# Mutating a nanobody against a glutathione S-transferase family protein

The target was a glutathione S-transferase family protein from Alcaligenaceae.

Target sequence: MSSLLRLHGTPLSNYYNKVKIALLEQGRAFEEVHALPADLWPQAGSPTGKIPWLQTPDGHCLHESAAIIEYLEETRGDAPSLFPVHPVDRARCRELVQYLELYIELPVRDLYGAAFWGATLETGQADRAIQQAEKGLKFLARRASFDPWLCGDTFSQADATAWAHLTTVQRALHFVGAGDLMATALPTLPAYLEKLAARPSIAHVINDIRLELRRQSGKS

Starting nanobody, numbered sequentially along its chain: QVQLVESGGGLVQAGGSLRLSCAASERTFNKYVMGWFRQAPGKEREFVAAIPSIGFTRDYADSVKGRFTISRDNNKNTISLQMNSLKPEDTAVYYCAAAGNRYFYLEAEFYTHWGQGTQVTVSS

This is the structural model for those sequences.
Amino acid sequence: MSSLLRLHGTPLSNYYNKVKIALLEQGRAFEEVHALPADLWPQAGSPTGKIPWLQTPDGHCLHESAAIIEYLEETRGDAPSLFPVHPVDRARCRELVQYLELYIELPVRDLYGAAFWGATLETGQADRAIQQAEKGLKFLARRASFDPWLCGDTFSQADATAWAHLTTVQRALHFVGAGDLMATALPTLPAYLEKLAARPSIAHVINDIRLELRRQSGKS
Amino acid sequence: QVQLVESGGGLVQAGGSLRLSCAASERTFNKYVMGWFRQAPGKEREFVAAIPSIGFTRDYADSVKGRFTISRDNNKNTISLQMNSLKPEDTAVYYCAAAGNRYFYLEAEFYTHWGQGTQVTVSS
Repeated sequence: MSSLLRLHGTPLSNYYNKVKIALLEQGRAFEEVHALPADLWPQAGSPTGKIPWLQTPDGHCLHESAAIIEYLEETRGDAPSLFPVHPVDRARCRELVQYLELYIELPVRDLYGAAFWGATLETGQADRAIQQAEKGLKFLARRASFDPWLCGDTFSQADATAWAHLTTVQRALHFVGAGDLMATALPTLPAYLEKLAARPSIAHVINDIRLELRRQSGKS
Repeated sequence: QVQLVESGGGLVQAGGSLRLSCAASERTFNKYVMGWFRQAPGKEREFVAAIPSIGFTRDYADSVKGRFTISRDNNKNTISLQMNSLKPEDTAVYYCAAAGNRYFYLEAEFYTHWGQGTQVTVSS
């Protein structure tokens, strides 16, 4: 009777991969189901029209990557926790996740249409996104420990979130001529992201991104 | 339809220069990462240079940095590769290519459209 967890989205979405890394870190069994945002696939059954979303084994549909991560944490059983042990450290991990999303990824997401799909940028659009991302990177620099992970000596959801978002942000910034912004604001980031890419869960995600891109190229 | 036509190849002495051109259809020019690859006999195609569609950012293989310059001419819908200080190991067929995605565009397998190639031969 019980189905696996079913993660809906695409390997090319940074928010999808944020959740996928968490599932892999916990060693959870799950299926991946191709889905696109409702504005790209109007017949999607998702109430929000967004990706990712998760179907639970007992039939519930959960939306918003942050809520999905909390569900995975609360239902982990003996699986590794996605967060540090002590309450303050858990809160700081969540704080870093929020900084990454609200103050870095969200401002730069405004550039993704241009960077990834060739949309036209409006005058001043890139400058505004760059200014906001620089502020977010300064917040990250003040709060992250890099010992060797963002929250200390143990990998956490902050690191999964950082890889998923900052690699996408870096690619977008590169396309608009601001490719040096992240390394300038936080010189430890390039080596840190390279270390993350070698972690098994993240290497798995990178391989699946490559496979999806090969499938798309072969059909062209 | 994507059409890519290279020109400008030839024979040149070591230390010399060549300029390659690639004419692209207008429908391709704004939607793709445009790049140059090369293939020496018996070797795999290797990345040389790329120019993303929306900016002036340029990417180069380490082996050509400082010697080669990729550029674009919006009036002619062309991408060019200025090759200076040429070495015998630059000898290859050079291909213009377009990548339909913007992720792994340093790798040939992610390019969906290719020109026929132009031979560059650098003599000692």

All structures and binding effects described here were predicted by computer, and none was measured in a laboratory.

## Tyr103Leu

The first step put leucine in place of Tyr103, a CDR3 residue that rested against the target's Arg171 and Leu213. Tyr103Leu was expected to weaken the complex greatly, so the starting design remained the incumbent, the best design so far.

The variant could not be placed reliably on the target, leaving its contacts unknown. Leucine may have been too short to replace an aromatic ring lying against both an arginine and a hydrophobic side chain.

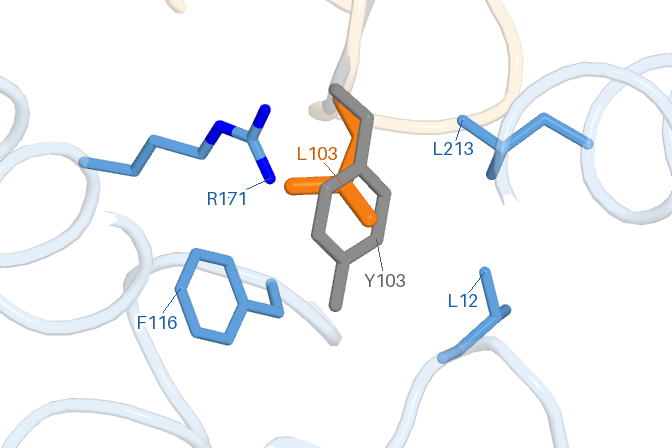
Tyr103Leu with the old side chain in gray, the new one in orange, and target residues Leu12, Phe116, Arg171 and Leu213 in blue. These views use one predicted model apiece and draw its polar contacts as dashes; the text counts only contacts that most of the models share.

## Asp59Leu

Asp59 in CDR2, which touched the target's His174 and hydrogen-bonded to it, became leucine. The predicted binding outlook for Asp59Leu was strongly negative, and the mutation was dropped.

No dependable bound structure emerged. Leucine resembles aspartate in shape but has no polar side-chain atoms, so loss of the histidine bond was a likely cause.

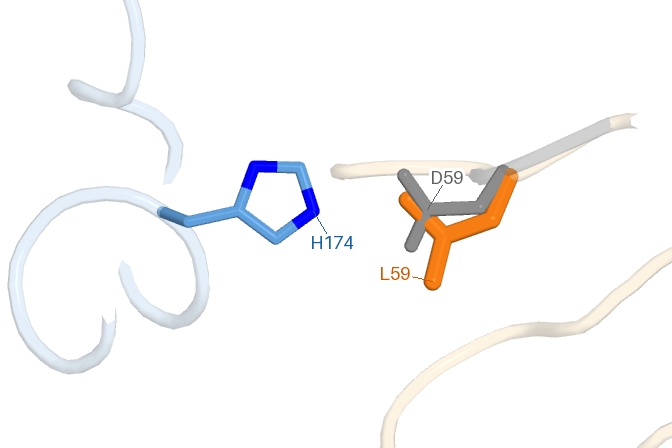
Asp59Leu beside target His174, with the variant superimposed on the earlier design.

## Phe56Ile

Phe56 in CDR2 had no consistent contact with the target, and this step changed it to isoleucine. The mutant showed greatly enhanced predicted binding and became the incumbent.

Ile56 packed against the target's Val176, suggesting that a compact, branched side chain fitted where the ring had not settled. In CDR3, Arg102 gained a hydrogen bond to the backbone of target Leu12, although it also came near the like charge of target Arg171.

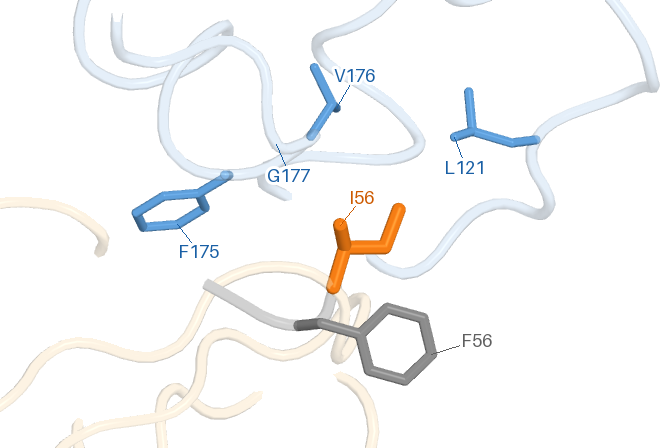
Phe56Ile with target residues Leu121, Phe175, Val176 and Gly177.

## Pro52Thr

Threonine replaced Pro52, a CDR2 residue lying against the target's Phe175. In the Pro52Thr variant, modelled recognition of the target was poorer than in the incumbent, so proline stayed.

Thr52 still touched Phe175, but the binder's Arg102 and Tyr103 lost their contacts with target Leu12, and Arg102 no longer sat near target Arg171. Proline restricts the backbone and may have helped hold the binding loops in register.

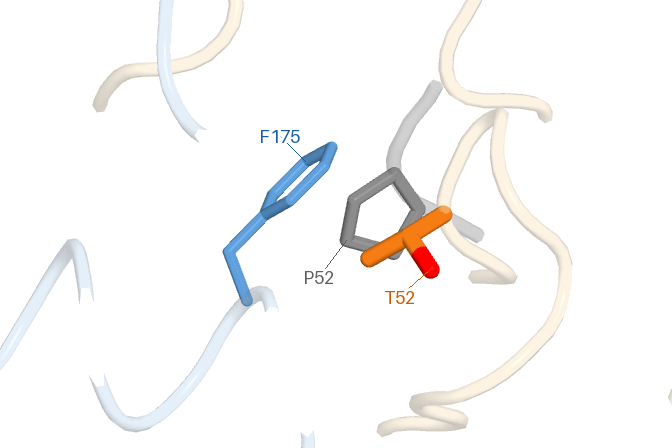
Pro52Thr next to the target's Phe175.

## Ile56Tyr

The binder's Ile56, in contact with target Val176, was changed to tyrosine. The substitution was predicted to reduce affinity, and isoleucine was retained.

Tyr56 reached both Leu121 and Val176 of the target. The binder's Ile54 shifted from Leu121 to Val176, and its Arg102 gained a hydrogen bond to the backbone of target Phe116. However, binder Thr57 lost its bonds to the backbone of target His174 and Gly177. The ring probably made its contacts at the expense of its neighbor's.

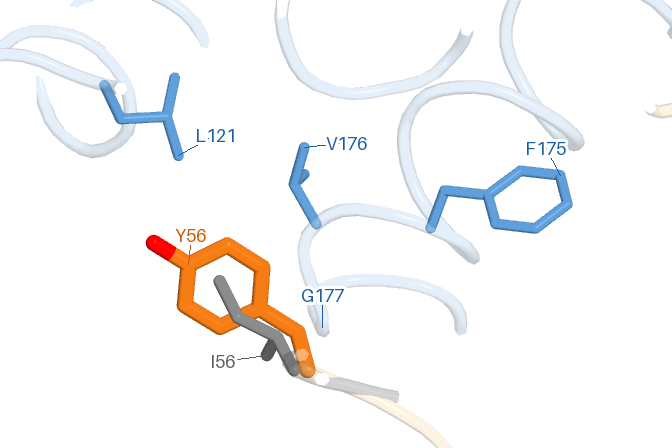
Ile56Tyr among target residues Leu121, Phe175, Val176 and Gly177.

## Thr57Asn

Thr57 in CDR2 hydrogen-bonded to the target backbone at His174 and Gly177 and leaned on His174 and Phe175. Its mutation to asparagine was expected to weaken the complex severely and was not kept.

The prediction gave no trustworthy arrangement of the two proteins. Asparagine can also form hydrogen bonds, but its polar atoms sit farther from the main chain, and these bonds probably depended on threonine's geometry.

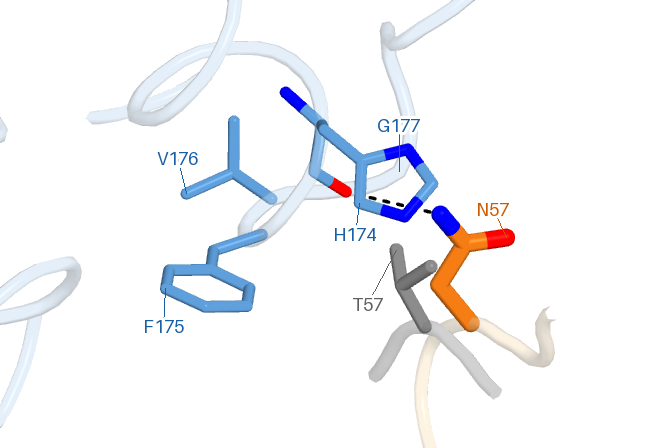
Thr57Asn alongside target His174, Phe175, Val176 and Gly177.

## Ile54Asp

This step placed aspartate at CDR2 position 54, where isoleucine touched the target's Ala114 and Leu121. The computed binding outlook for Ile54Asp was sharply negative, and the incumbent stood.

Where the variant would sit was uncertain. Burying a carboxylate against nonpolar side chains strips away its water without supplying a partner, which plausibly explained the loss.

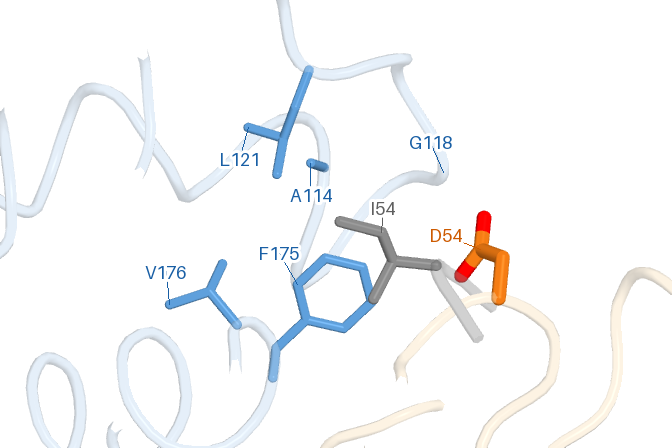
Ile54Asp with target residues Ala114, Gly118, Leu121, Phe175 and Val176.

## Thr57Tyr

The binder's Thr57, bonded to the backbone of target His174 and Gly177, was next exchanged for tyrosine. Predicted binding of the mutant was greatly diminished, so threonine remained.

The modelled complex was too uncertain to interpret. Tyrosine keeps a hydroxyl but carries it at the end of a large ring, presumably well beyond the spot where threonine met the target backbone.

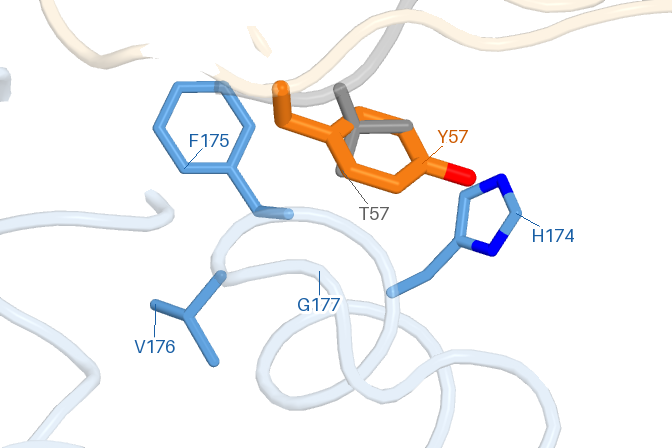
Thr57Tyr and the target segment from His174 to Gly177.

## Tyr105Asp

Aspartate replaced Tyr105 in CDR3, which hydrogen-bonded to target His174 and packed against target Phe175. In this variant, predicted recognition was far poorer than in the incumbent, and the mutation was discarded.

No reliable binding mode was found. Aspartate probably lacked both the reach to meet the histidine and the nonpolar surface to cover the phenylalanine.

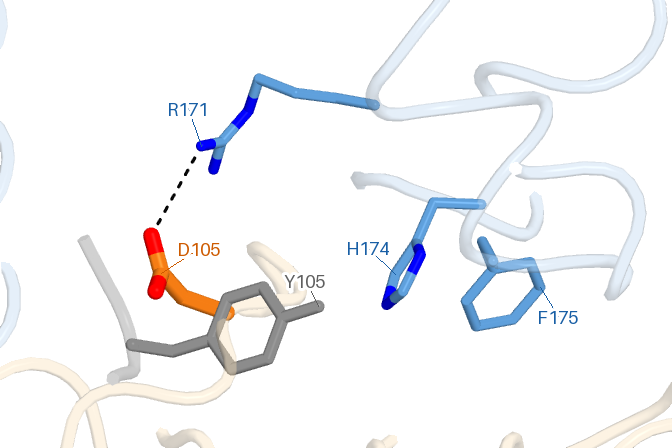
Tyr105Asp with the target's Arg171, His174 and Phe175.

## Ile54Leu

The binder's Ile54, resting on target Ala114 and Leu121, was changed to its isomer leucine. The substitution was predicted to enhance affinity, making Ile54Leu/Phe56Ile the incumbent.

Leu54 kept those contacts and added target Val176, while Lys31 in CDR1 came to lie against target Trp117. Leucine branches one carbon farther from the backbone, which likely let it fill this hydrophobic patch better without added bulk.

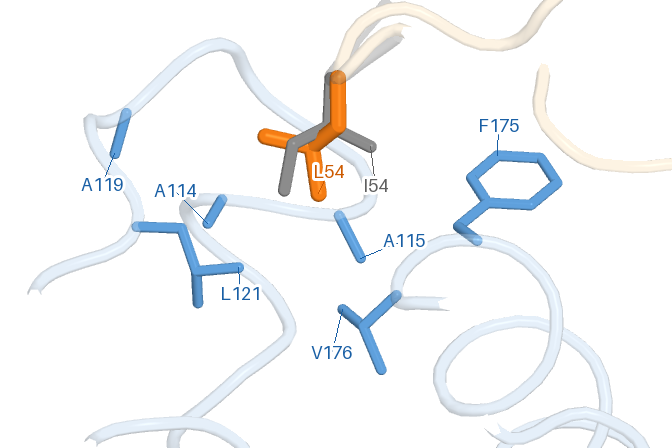
Ile54Leu amid target residues Ala114, Ala115, Ala119, Leu121, Phe175 and Val176.

## Asp59Asn

The binder's Asp59, hydrogen-bonded to target His174, became asparagine. Asp59Asn was expected to weaken the complex greatly, and aspartate was retained.

The variant's contacts could not be assigned with confidence. Asparagine preserves aspartate's size and some of its hydrogen bonding, so the result suggested that the negative charge itself mattered beside the histidine.

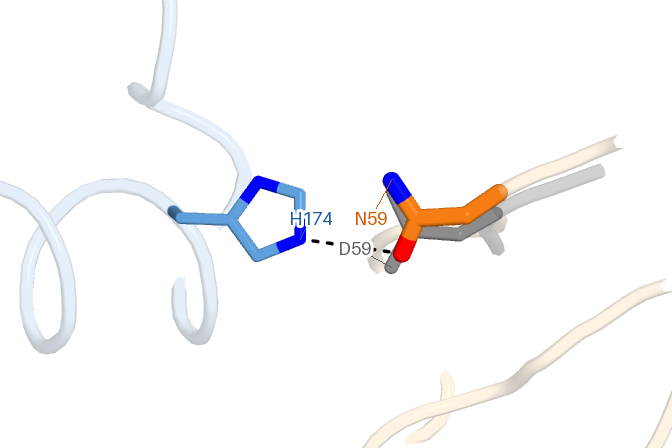
Asp59Asn next to target His174.

## Leu54Asn

Asparagine took the place of binder Leu54, which touched target Ala114, Leu121 and Val176. The binding outlook for Leu54Asn was predicted to be strongly negative, so leucine stayed.

Asn54 turned instead to target Phe175, touching it and hydrogen-bonding to its backbone. Binder Phe104 gained contact with target Arg171, and binder Glu109 formed a salt bridge with target Arg210. Meanwhile the binder's Lys31, Val33 and Ile56 lost their packing against target Trp117, Phe175 and Val176, respectively. The new interactions apparently could not repay the lost hydrophobic packing.

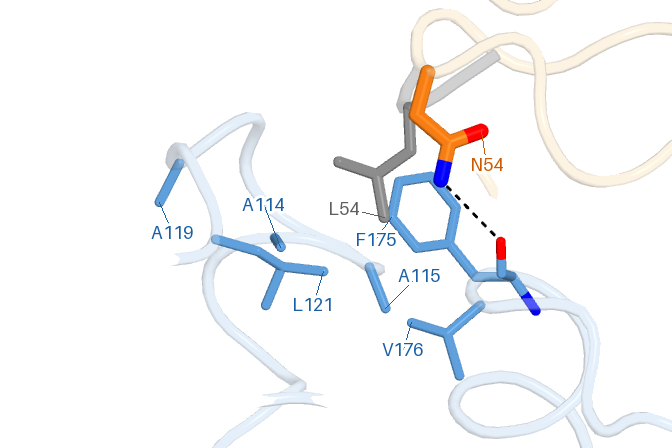
Leu54Asn with target Ala114, Ala115, Ala119, Leu121, Phe175 and Val176.

## Leu54Tyr

The same leucine, set against target Ala114, Leu121 and Val176, was then mutated to tyrosine. The mutant's computed binding was greatly diminished, and the incumbent was unchanged.

Tyr54 held on to Leu121 alone, and binder Lys31 lost target Trp117. The ring was probably too large to seat in a patch that suited a medium-sized aliphatic group.

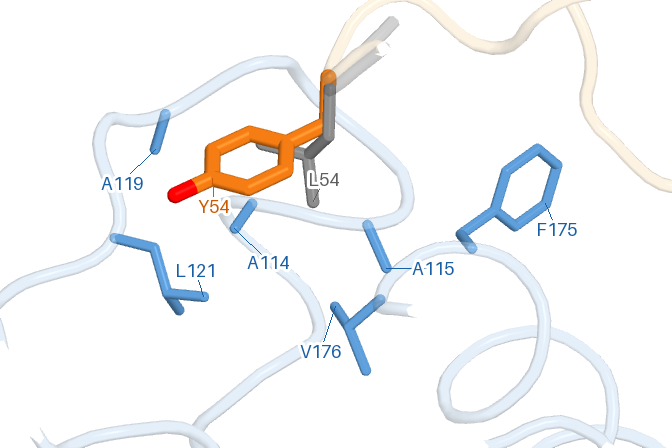
Leu54Tyr among the target's Ala114, Ala115, Ala119, Leu121, Phe175 and Val176.

## Asp59Gly

Glycine replaced the binder's Asp59, a hydrogen-bond partner of target His174. In the Asp59Gly variant, modelled recognition fell far below that of the incumbent, and the mutation was set aside.

No convincing complex was obtained. Glycine has no side chain to offer the histidine, and it may also have loosened the local backbone.

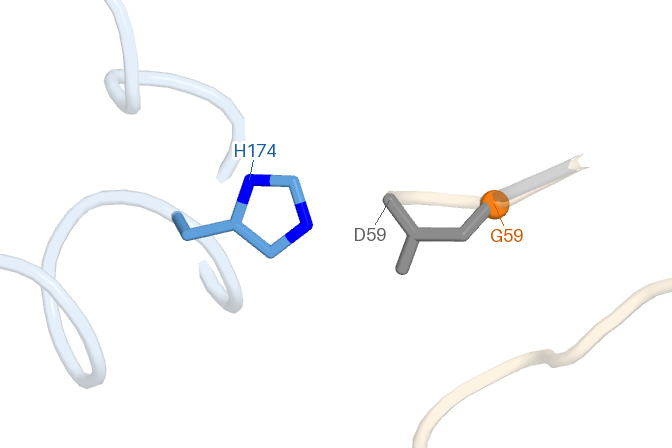
Asp59Gly and target His174, with the variant overlaid on the earlier design.

## Thr57Asp

Aspartate was introduced at binder Thr57, which touched target His174 and bonded to the backbone there and at Gly177. The substitution was predicted to reduce affinity steeply and was not carried forward.

The nanobody's placement was unreliable. Threonine's hydroxyl can donate a hydrogen bond to a backbone carbonyl, whereas a charged aspartate cannot. Together with the asparagine and tyrosine results, this pointed to a need for a hydroxyl on a short side chain.

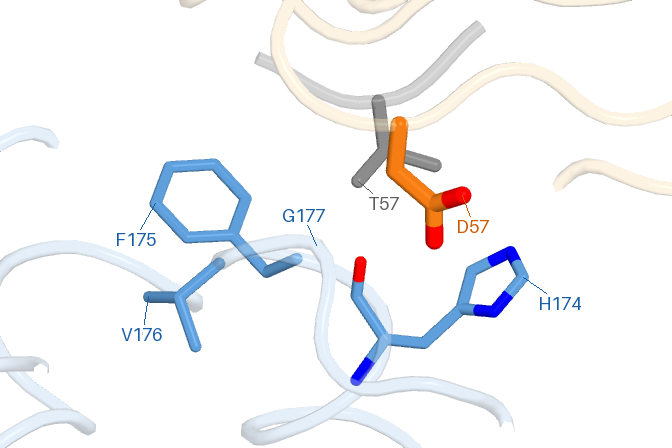
Thr57Asp beside target residues His174, Phe175, Val176 and Gly177.

## Phe104Leu

Phe104 in CDR3 lay across Ile209, Arg210 and Leu213 on a target helix, and this step changed it to leucine. Phe104Leu was expected to weaken the complex, so phenylalanine was kept.

Leu104 retained Arg210 and Leu213 but no longer reached Ile209. Binder Tyr103 also lost Ile209, although its backbone gained a hydrogen bond to target Arg171. Binder Arg102 lost its bond to target Leu12 and its proximity to Arg171. The larger ring likely both covered the helix and positioned the neighboring CDR3 residues.

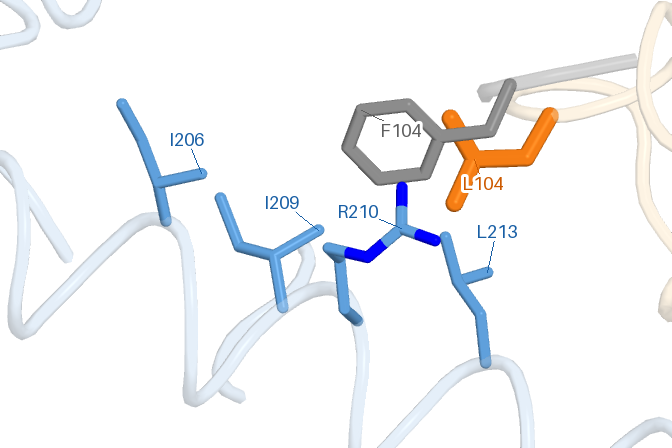
Phe104Leu with target Ile206, Ile209, Arg210 and Leu213.

## Asp59His

The binder's Asp59, still bonded to target His174, was mutated to histidine. The predicted binding outlook for Asp59His was strongly negative, and the incumbent held.

The structure was too doubtful to yield contacts. Histidine is polar but, like leucine, asparagine and glycine, lacks the carboxylate that this position appeared to need.

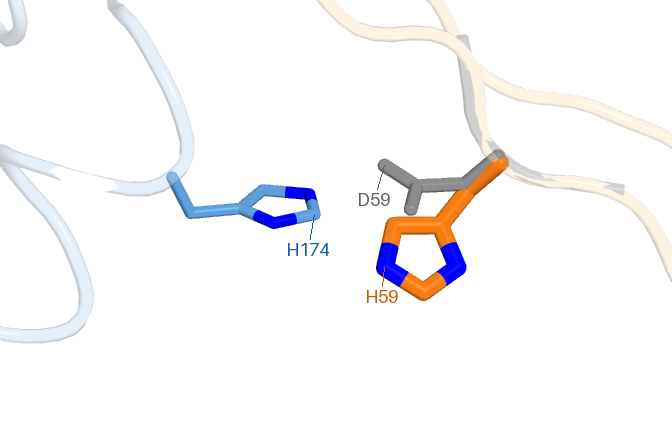
Asp59His beside the target's His174.

## The resulting design: Ile54Leu/Phe56Ile

The best design overall carried Ile54Leu/Phe56Ile, both in CDR2. Its predicted binding was far better than that of the starting nanobody, and its interface was modelled with moderate confidence.

Final sequence: QVQLVESGGGLVQAGGSLRLSCAASERTFNKYVMGWFRQAPGKEREFVAAIPSLGITRDYADSVKGRFTISRDNNKNTISLQMNSLKPEDTAVYYCAAAGNRYFYLEAEFYTHWGQGTQVTVSS

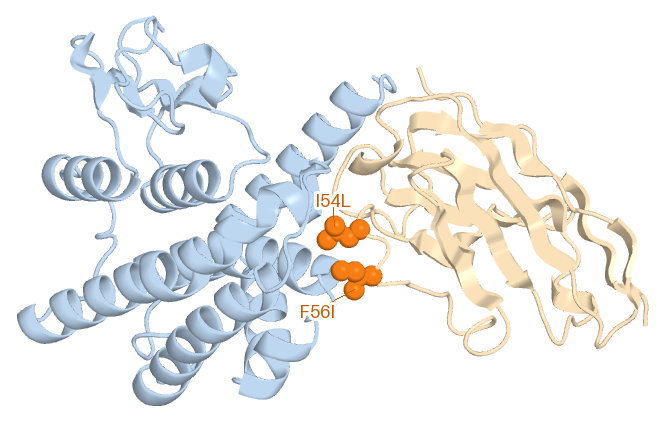
The whole final complex, with the target in pale blue, the binder in pale orange and the Ile54Leu/Phe56Ile side chains as orange spheres.

## What this target wanted from a binder

The predictions favored branched aliphatic side chains against the target's Ala114, Leu121 and Val176, with leucine at binder position 54 and isoleucine at 56. Aromatic rings did worse at both positions, as did aspartate and asparagine at 54.

Around target His174 and Phe175, they favored precise polar partners on the binder: the short hydroxyl of Thr57, the carboxylate of Asp59 and the phenol of Tyr105. Every replacement tried at these positions was heavily penalized, even the conservative Asp59Asn. Proline was also preferred to threonine at binder position 52.

Along the target helix bearing Ile209, Arg210 and Leu213, the models preferred the binder's aromatic Tyr103 and Phe104 to leucine, especially at 103. The binder's Glu107 and Glu109 formed salt bridges with target Arg210 and Arg214, but their importance was not tested. Overall, the predictions favored refining the shape of the hydrophobic CDR2 side chains, and disfavored mutations that gained new contacts while giving up established packing or hydrogen bonds.